# Antibody Fv edits against a MIP18 family-like domain-containing protein

The target is a MIP18 family-like domain-containing protein, with this sequence: MSELPSKEALLEALKVVKDPEIPVNVVDLGLIYRLEVKEGGEVDIDMTLTSMGCPVQDMIQADAELACVQVEGVKKVNVEFVWSPPWSPAKMSEDGKKQMRMFGFNF

Starting Fv, with VH and VL each numbered sequentially: VH: QVQLVQSGAEVKKPGASVKVSCKAFGYTFTDSYMHWVRQAPGQGLEWVGWIYPGDGVTNYAQKFQGRVTMTRDTSISTAYMELSRLRSDDTAVYYCARPSEESGSPSELAYWGQGTMVTVSS VL: DIQMTQSPSSVSASVGDRVTIACRASQSIRFLLNWYQQRPGKAPQLLIYAASSLQSGVPSRFSGSGSGTDFTLTINSLQPEDFATYYCQQHLNMMLTFGGGTKLEIK

Folding the sequences together gives this model.
Amino acid sequence: MSELPSKEALLEALKVVKDPEIPVNVVDLGLIYRLEVKEGGEVDIDMTLTSMGCPVQDMIQADAELACVQVEGVKKVNVEFVWSPPWSPAKMSEDGKKQMRMFGFNF
Amino acid sequence: QVQLVQSGAEVKKPGASVKVSCKAFGYTFTDSYMHWVRQAPGQGLEWVGWIYPGDGVTNYAQKFQGRVTMTRDTSISTAYMELSRLRSDDTAVYYCARPSEESGSPSELAYWGQGTMVTVSS
Amino acid sequence: DIQMTQSPSSVSASVGDRVTIACRASQSIRFLLNWYQQRPGKAPQLLIYAASSLQSGVPSRFSGSGSGTDFTLTINSLQPEDFATYYCQQHLNMMLTFGGGTKLEIK
Repeated sequence: MSELPSKEALLEALKVVKDPEIPVNVVDLGLIYRLEVKEGGEVDIDMTLTSMGCPVQDMIQADAELACVQVEGVKKVNVEFVWSPPWSPAKMSEDGKKQMRMFGFNF
Repeated sequence: QVQLVQSGAEVKKPGASVKVSCKAFGYTFTDSYMHWVRQAPGQGLEWVGWIYPGDGVTNYAQKFQGRVTMTRDTSISTAYMELSRLRSDDTAVYYCARPSEESGSPSELAYWGQGTMVTVSS
Repeated sequence: DIQMTQSPSSVSASVGDRVTIACRASQSIRFLLNWYQQRPGKAPQLLIYAASSLQSGVPSRFSGSGSGTDFTLTINSLQPEDFATYYCQQHLNMMLTFGGGTKLEIK
């Protein structure tokens, strides 16, 4: 029986990827704008970064795709960067906010 | 064309508060971070903090925690910085600044207001 | 907090000279380093972002290099309008720190 990949497992896998400006994982920062699991195990991810056009953007895309492709049931991963709407710290998870308070944020 | 226009010079006594305004023109005010940076006479630049006008989230340099409040009024595209319990070493030019929309980072300050001189003297 | 140390604090040079200005971070900031020019009586102007990228409208005689902790701004063939104060600025975690500045004076 072919099971589709779990959205929860994909989000957990993405936690190895960090934003280049704020070294907190992309999930806890709220940088994953869309995650769609299609029939046949194809996964589409729309994500952003805190800065557009950064010099390591291609490497971050590759790292996200590599992390997700290792999740059971995944056949193909497509990561696309999107820049609208602009990211805001309000999108962070509670774990993300906790880490940022250690950096001096006044959440 | 992006333009940031700040309120006029202020003279205050120690212990007072000051509120500086920064009116934004030429872009969608709620889509860009707004920073405040100060410069004491003859001294370097010192970051005070930022606000995201879209949702009002703020972050302040540790030195100013408890004394600074940044707010905005989106209906008139204006950001505010209020500094309380003023002392003589708060005498400085206070700038608002916003990031470039094209270079991408919210911390790369491409557009600056003209500056507001705040003088604190007893 | 991340401390930014600029050197030298001042430099005297002549029109046509090549000048380098150094900036050192107290910890790695990767590429998260900007350079600003401030002419007397004026607001700062962004010159360089992401350590080495020229801001639109900045003359090509300006260049930036470095990563991690050590960064350099180079001005080739100084022009009269280049006599100003230069600041580096880091933005790791969206927490900004400026260097102390380097005043470039006419010899």

Nothing here has been measured; all structures and outcomes are computed predictions.

## 1. VL Ala50 to Leu and VL His91 to Ala

The candidate with VL Ala50 to Leu and VL His91 to Ala is predicted to bind far less strongly than the starting design. His91, in CDR-L3, lies against target Glu21 and hydrogen-bonds to it, while Ala50 has no consistent contact. Alanine at 91 cannot supply that bond, a plausible cost, but the new complex cannot be placed reliably and the edits are not separated.

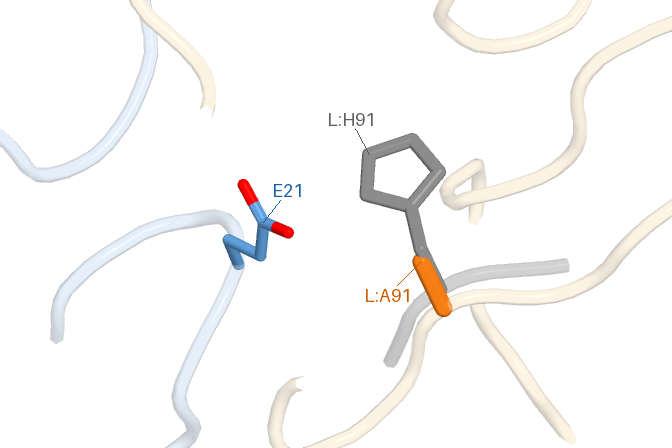
VL His91 to Ala beside target Glu21, with the old side chain gray, the new one orange and the target blue. Dashes in these pictures mark polar contacts in a single prediction; the discussion ignores those that don't recur across predictions.

## 2. VL Phe31 to Ser

Built from the starting design, the VL Phe31 to Ser candidate is the weaker predicted binder. The CDR-L1 ring rests on target Pro20 and Val56, whereas serine makes no lasting contact. Uncovering this nonpolar patch probably outweighs a new contact between VH Gln65 and target Asn106.

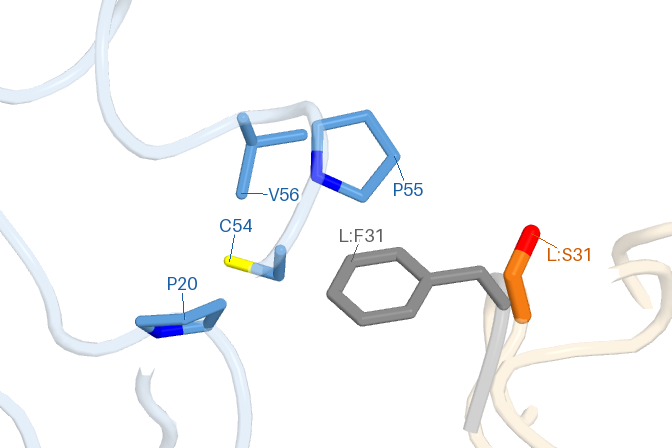
VL Phe31 to Ser with target Pro20, Cys54, Pro55 and Val56.

## 3. VH Ser105 to His

Modelling suggests that VH Ser105 to His greatly hinders recognition of the target. Serine at this CDR-H3 position sits against target Ser51; histidine keeps that contact and adds a hydrogen bond to the same residue. The contacts do not explain the loss.

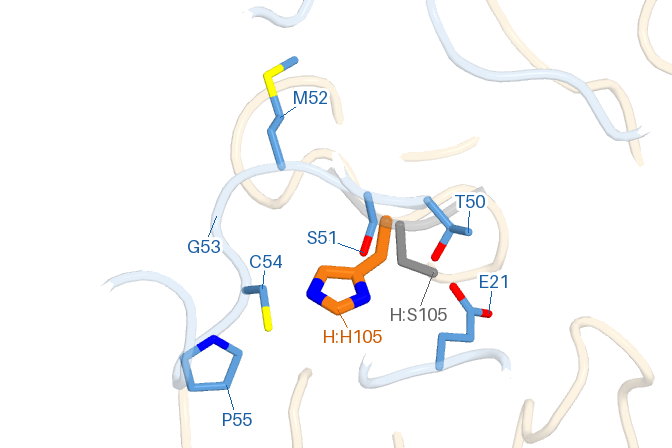
VH Ser105 to His with target Glu21 and Thr50 through Pro55.

## 4. VH Tyr33 to Leu and VH Asp55 to Asn

With VH Tyr33 to Leu and VH Asp55 to Asn, the candidate is computed to be a far worse binder than the starting design. Tyr33, in CDR-H1, hydrogen-bonds to the backbone of target Trp87 and leans on target Pro89. Asp55, in CDR-H2, hydrogen-bonds to target Ser88. Losing the tyrosine's ring and hydroxyl or the aspartate's charge could matter, but no dependable structure emerges to distinguish them.

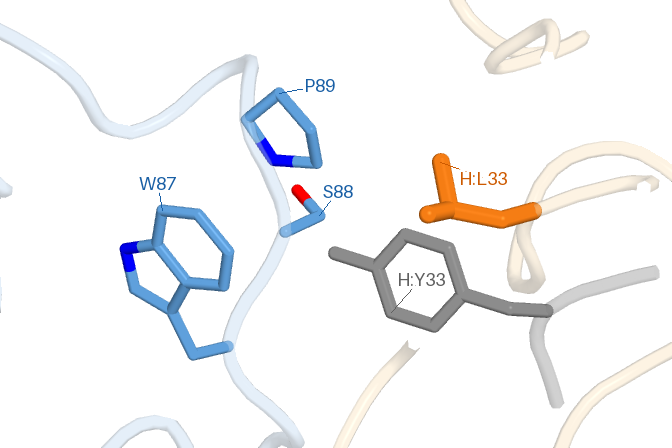
VH Tyr33 to Leu with target Trp87, Ser88 and Pro89.

## 5. VH Trp50 to Tyr

The VH Trp50 to Tyr candidate is about equal to the starting design in predicted binding. Tryptophan covers target Pro89 and Phe105, which the smaller tyrosine only grazes, and VH Gln65 gains a contact with target Asn106. This CDR-H2 position appears to tolerate either aromatic ring. The edit is not carried forward.

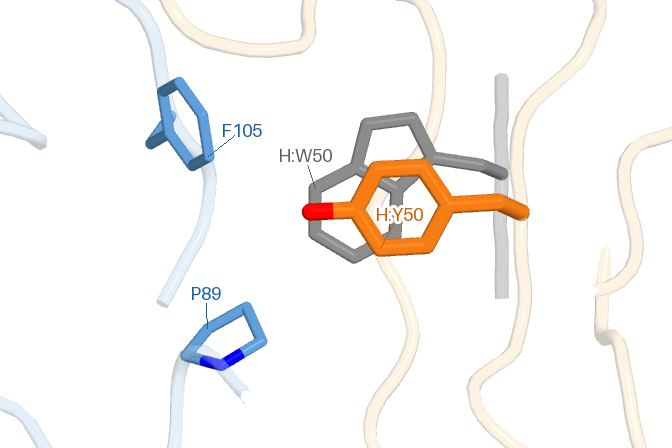
VH Trp50 to Tyr with target Pro89 and Phe105.

## 6. VL Phe31 to Asn and VL Met94 to Ile

The candidate combining VL Phe31 to Asn and VL Met94 to Ile is expected to bind far less strongly than the starting design. Phe31 contacts target Pro20 and Val56, and Met94 contacts target Glu21, Ile22 and Trp87. As in candidate 2, a polar residue at 31 may suit the nonpolar patch poorly, and branched isoleucine may not fit where flexible methionine does. The new binding geometry is too uncertain to confirm either idea.

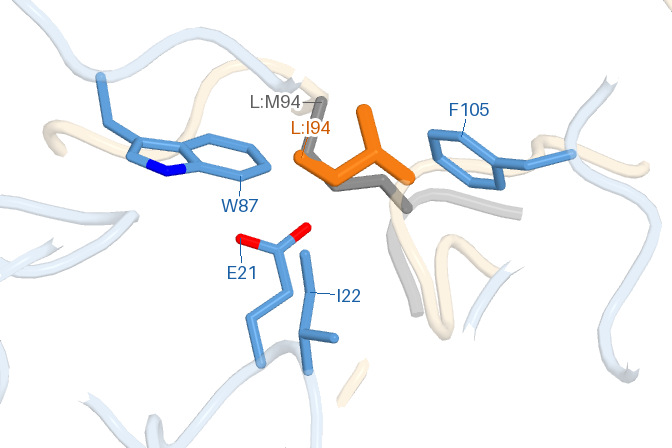
VL Met94 to Ile with target Glu21, Ile22, Trp87 and Phe105.

## 7. VH Glu101 to Pro and VL Asn93 to Asp

Applying VH Glu101 to Pro and VL Asn93 to Asp to the starting design gives a much weaker predicted binder. Glu101 only brushes target Met52. Asn93 forms a backbone-to-backbone hydrogen bond with target Glu21 and touches target Phe103. Aspartate would bring negative charge near that glutamate, and proline could distort CDR-H3, but without a trustworthy model of the complex both remain conjecture.

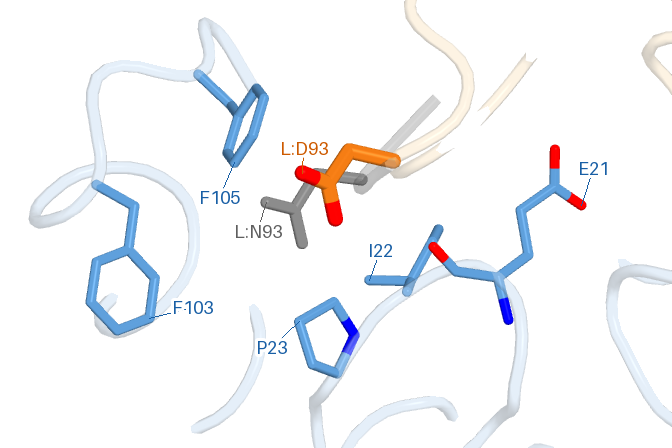
VL Asn93 to Asp with target Glu21, Ile22, Pro23, Phe103 and Phe105.

## 8. VH Val57 to Ile and VL Asn93 to Phe

Modelling suggests that VH Val57 to Ile together with VL Asn93 to Phe enhances recognition of the target. Ile57 keeps valine's contact with target Pro89 and extends to target Ala90. Phe93 preserves the backbone bond to target Glu21 and the contact with target Phe103, while also reaching target Ile22, Pro23, Met100 and Phe105. Elsewhere, VL Ala50 now meets target Pro55.

Both edits plausibly bury more nonpolar surface, although this candidate alone cannot divide the credit. Both are carried forward in the best design so far.

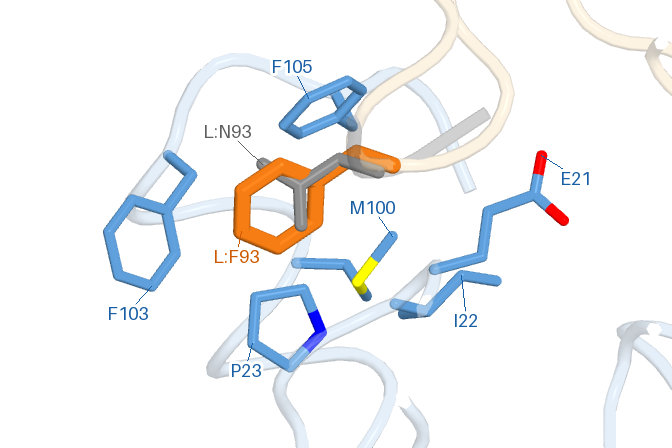
VL Asn93 to Phe with target Glu21, Ile22, Pro23, Met100, Phe103 and Phe105.

## 9. VH Ser103 to Tyr and VL Leu32 to Val

With VH Ser103 to Tyr and VL Leu32 to Val, the candidate is a far worse predicted binder than the best design so far. Ser103 skims target Met52 and Gly53, and Leu32 lies against target Glu21. Tyrosine may crowd the first site, or shorter valine may fall away from the second. The new contacts cannot be established with confidence.

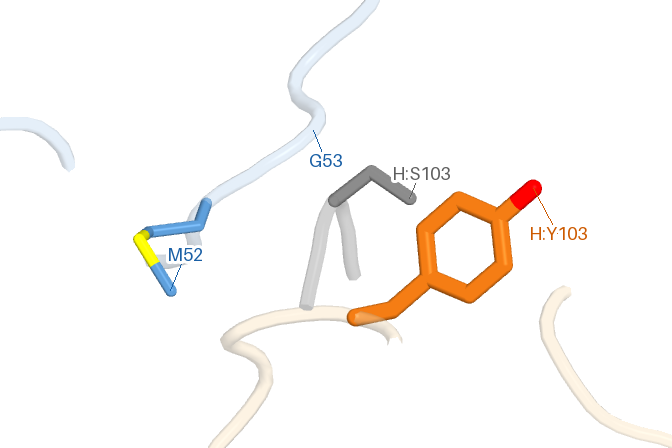
VH Ser103 to Tyr with target Met52 and Gly53.

## 10. VH Gly104 to Pro

The VH Gly104 to Pro candidate is modelled as a much weaker binder than the best design so far. Glycine lightly touches target Ser51 and Met52. Proline presses on target Met52 and Trp83, but VL Phe31 and VL Ala50 both lose target Pro55. Its ring restricts the backbone, so it may prevent a CDR-H3 shape that glycine allows.

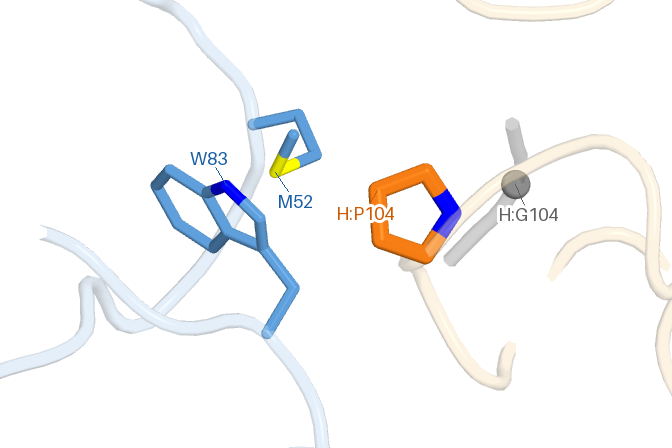
VH Gly104 to Pro with target Met52 and Trp83, the old binder overlaid on the new pose.

## 11. VH Ser107 to Thr

The candidate with VH Ser107 to Thr is predicted to bind less strongly than the best design so far. Both residues hydrogen-bond to target Glu21, so the contacts leave the difference unexplained. Threonine's extra methyl group may be awkward to accommodate here.

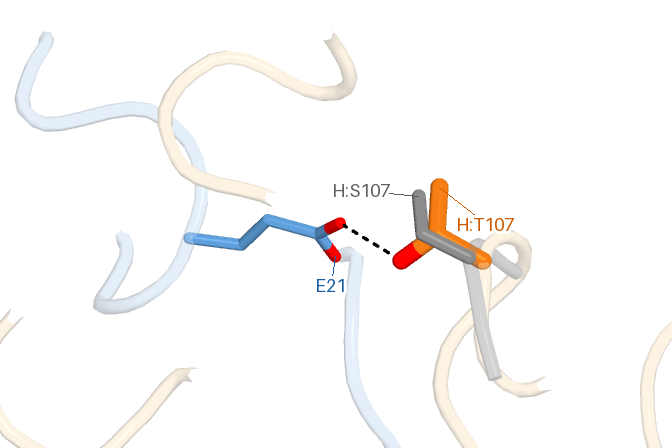
VH Ser107 to Thr beside target Glu21.

## 12. VL Met95 to Arg

Built from the best design so far, the VL Met95 to Arg candidate is the stronger predicted binder. Methionine rests on target Phe105; arginine instead lies against target Phe103 and hydrogen-bonds to its backbone. A long side chain tipped with hydrogen-bond donors seems suited to a site offering both nonpolar surface and a backbone carbonyl.

Other shifts may contribute. VH Thr58 gains hydrogen bonds with target Asn106, including a link between their backbones, and VH Tyr33 trades its bond to target Trp87 for contact with target Pro89. The edit is carried forward.

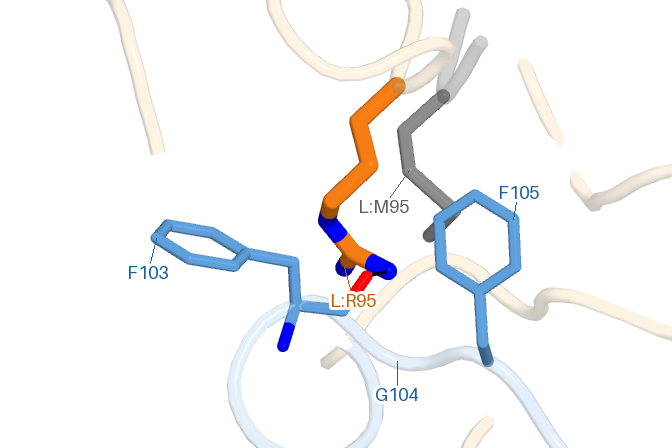
VL Met95 to Arg with target Phe103, Gly104 and Phe105.

## 13. VH Asp31 to Gly and VH Pro106 to Ser

Modelling suggests that VH Asp31 to Gly with VH Pro106 to Ser hinders recognition relative to the best design so far. Position 31 only grazes target Pro86 in either form. Position 106 exchanges packing against target Glu21 for a hydrogen bond to the backbone of target Thr50.

Elsewhere, VH Tyr33, Trp50 and Ile57 lose target Pro89, Phe105 and Ala90, respectively. VH Tyr33 regains its bond to target Trp87, VH Tyr52 meets target Pro86, and VL Phe93 meets target Phe105. Both edits could loosen their loops, and neither is tested alone.

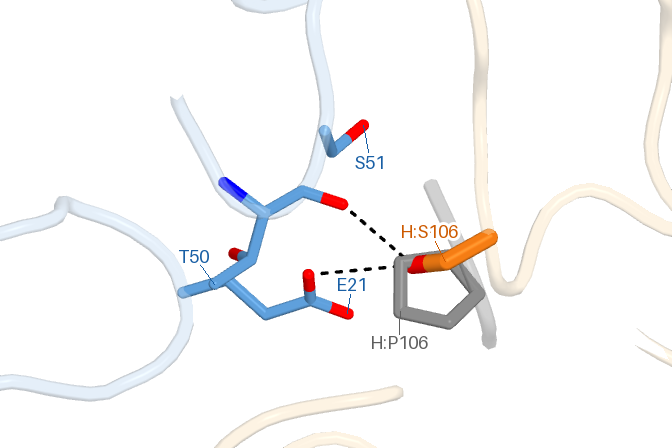
VH Pro106 to Ser with target Glu21, Thr50 and Ser51.

## 14. VH Gly104 to Pro in the VL Arg95 design

With VL Arg95 now present, VH Gly104 to Pro gives a far worse predicted binder than the best design so far. Glycine's faint contacts with target Thr50, Ser51 and Met52 become firmer packing on Met52. VH Tyr33, Trp50 and Ile57 lose target Pro89, Phe105 and Phe107, respectively, while VH Tyr33, Tyr52 and Ser105 gain target Trp87, Pro86 and Ser51. The lost contacts differ from those in candidate 10, suggesting that the backbone restriction is the shared cause.

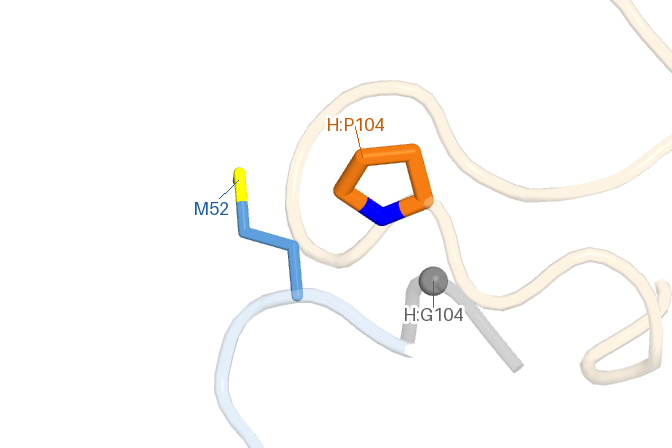
VH Gly104 to Pro beside target Met52.

## 15. VH Gly104 to Pro and VL Arg30 to Gly

The candidate pairing VH Gly104 to Pro with VL Arg30 to Gly is computed to be a much weaker binder than the best design so far. Proline again meets target Met52, and Gly30 gives up arginine's marginal contacts with target Pro20 and Val56. VH Pro106 loses target Glu21 and VL Phe31 loses target Pro20 and Cys54, although VL Phe93 gains target Ile22. The proline alone could account for the result, so the effect of Gly30 is unclear.

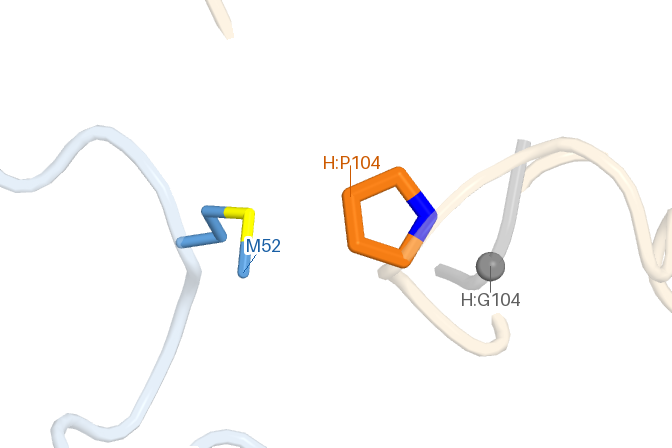
VH Gly104 to Pro beside target Met52, the old binder overlaid on the new pose.

## 16. VH Ile57 to Leu and VH Thr58 to Gln

The candidate with VH Ile57 to Leu and VH Thr58 to Gln is expected to bind far less strongly than the best design so far. Leu57 keeps target Pro89 and Ala90 but loses target Phe107. Gln58 only brushes target Asn106, without threonine's hydrogen bonds.

Nearby, VH Asn59 loses its bond to target Phe103 and its contact with target Gly104, and VH Trp50 loses target Phe105. VL Phe93 and Arg95 pick up that phenylalanine, and VH Tyr33 bonds to target Trp87 again. These gains apparently cannot offset the loosening of CDR-H2 from the target's C-terminal residues, which either edit might cause.

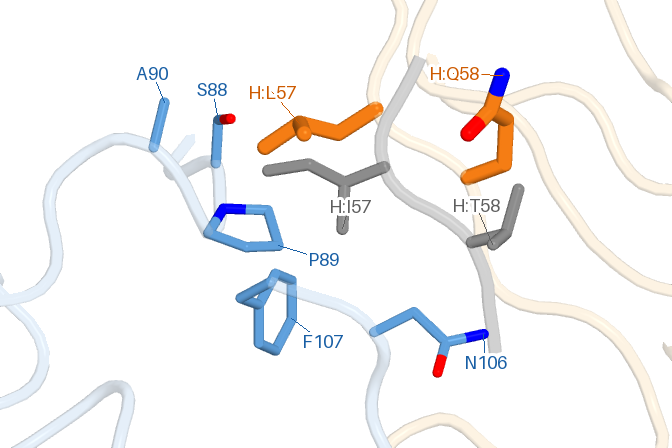
VH Ile57 to Leu and VH Thr58 to Gln with target Ser88, Pro89, Ala90, Asn106 and Phe107.

## 17. VL Phe93 to Asn

Applying VL Phe93 to Asn to the best design so far gives a weaker predicted binder. Asparagine retains the backbone bond to target Glu21 and the contact with target Phe103, but loses target Pro23 and Met100. VL Arg30 gains a bond to the backbone of target Pro20, while VL Phe31 loses target Cys54. This reversal isolates a benefit of Phe93, probably from nonpolar packing.

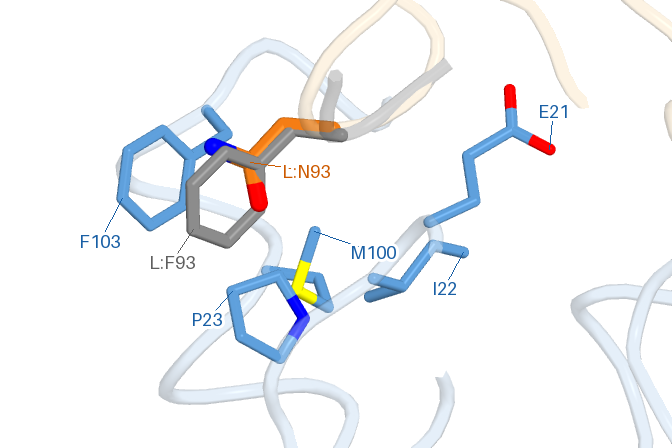
VL Phe93 to Asn with target Glu21, Ile22, Pro23, Met100 and Phe103.

## The final design and what the predictions favor

Candidate 12 is the best design overall, carrying VH Val57 to Ile, VL Asn93 to Phe and VL Met95 to Arg. It is predicted to bind far better than the start, and its interface is modelled with confidence.

Final sequence: VH: QVQLVQSGAEVKKPGASVKVSCKAFGYTFTDSYMHWVRQAPGQGLEWVGWIYPGDGITNYAQKFQGRVTMTRDTSISTAYMELSRLRSDDTAVYYCARPSEESGSPSELAYWGQGTMVTVSS VL: DIQMTQSPSSVSASVGDRVTIACRASQSIRFLLNWYQQRPGKAPQLLIYAASSLQSGVPSRFSGSGSGTDFTLTINSLQPEDFATYYCQQHLFMRLTFGGGTKLEIK

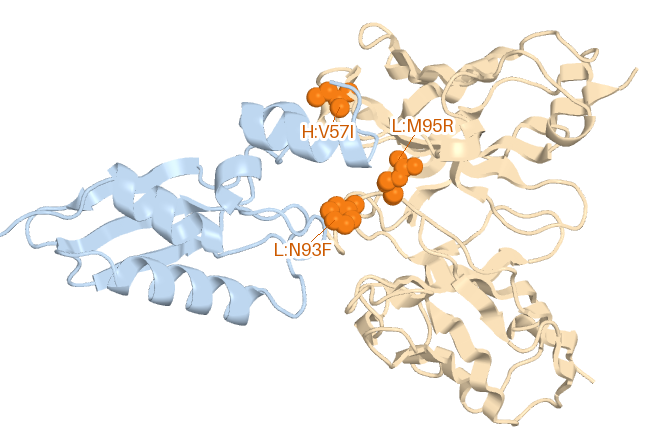
The whole final complex, with the target pale blue, the binder pale orange and side chains that differ from the start as orange spheres.

The predictions favor aromatic cover for the target's nonpolar patches: VL Phe31 over target Pro20 and Val56, and VL Phe93 against target Pro23, Met100 and Phe103. At VL 95 they prefer arginine, which reaches the backbone of target Phe103, to methionine.

Around target Glu21, the favored design offers hydrogen bonds from VL His91, VH Ser105, VH Ser107 and the backbone of VL Phe93, with packing from VL Leu32, VL Met94 and VH Pro106. Around target Pro89 and the C-terminal residues, it uses VH Tyr33, an aromatic ring at VH 50, nonpolar VH Ile57, and hydrogen-bonding VH Thr58 and Asn59. Many of these roles, including that of Ile57, are inferred from contacts and paired edits only.

The predictions argue against proline at VH 104, the larger replacements tried for VH Ser105 and Ser107, and small polar residues at VL 31 or VL 93. An added local contact is not enough: VH His105 and VH Pro104 each make one, yet both sharply weaken predicted binding.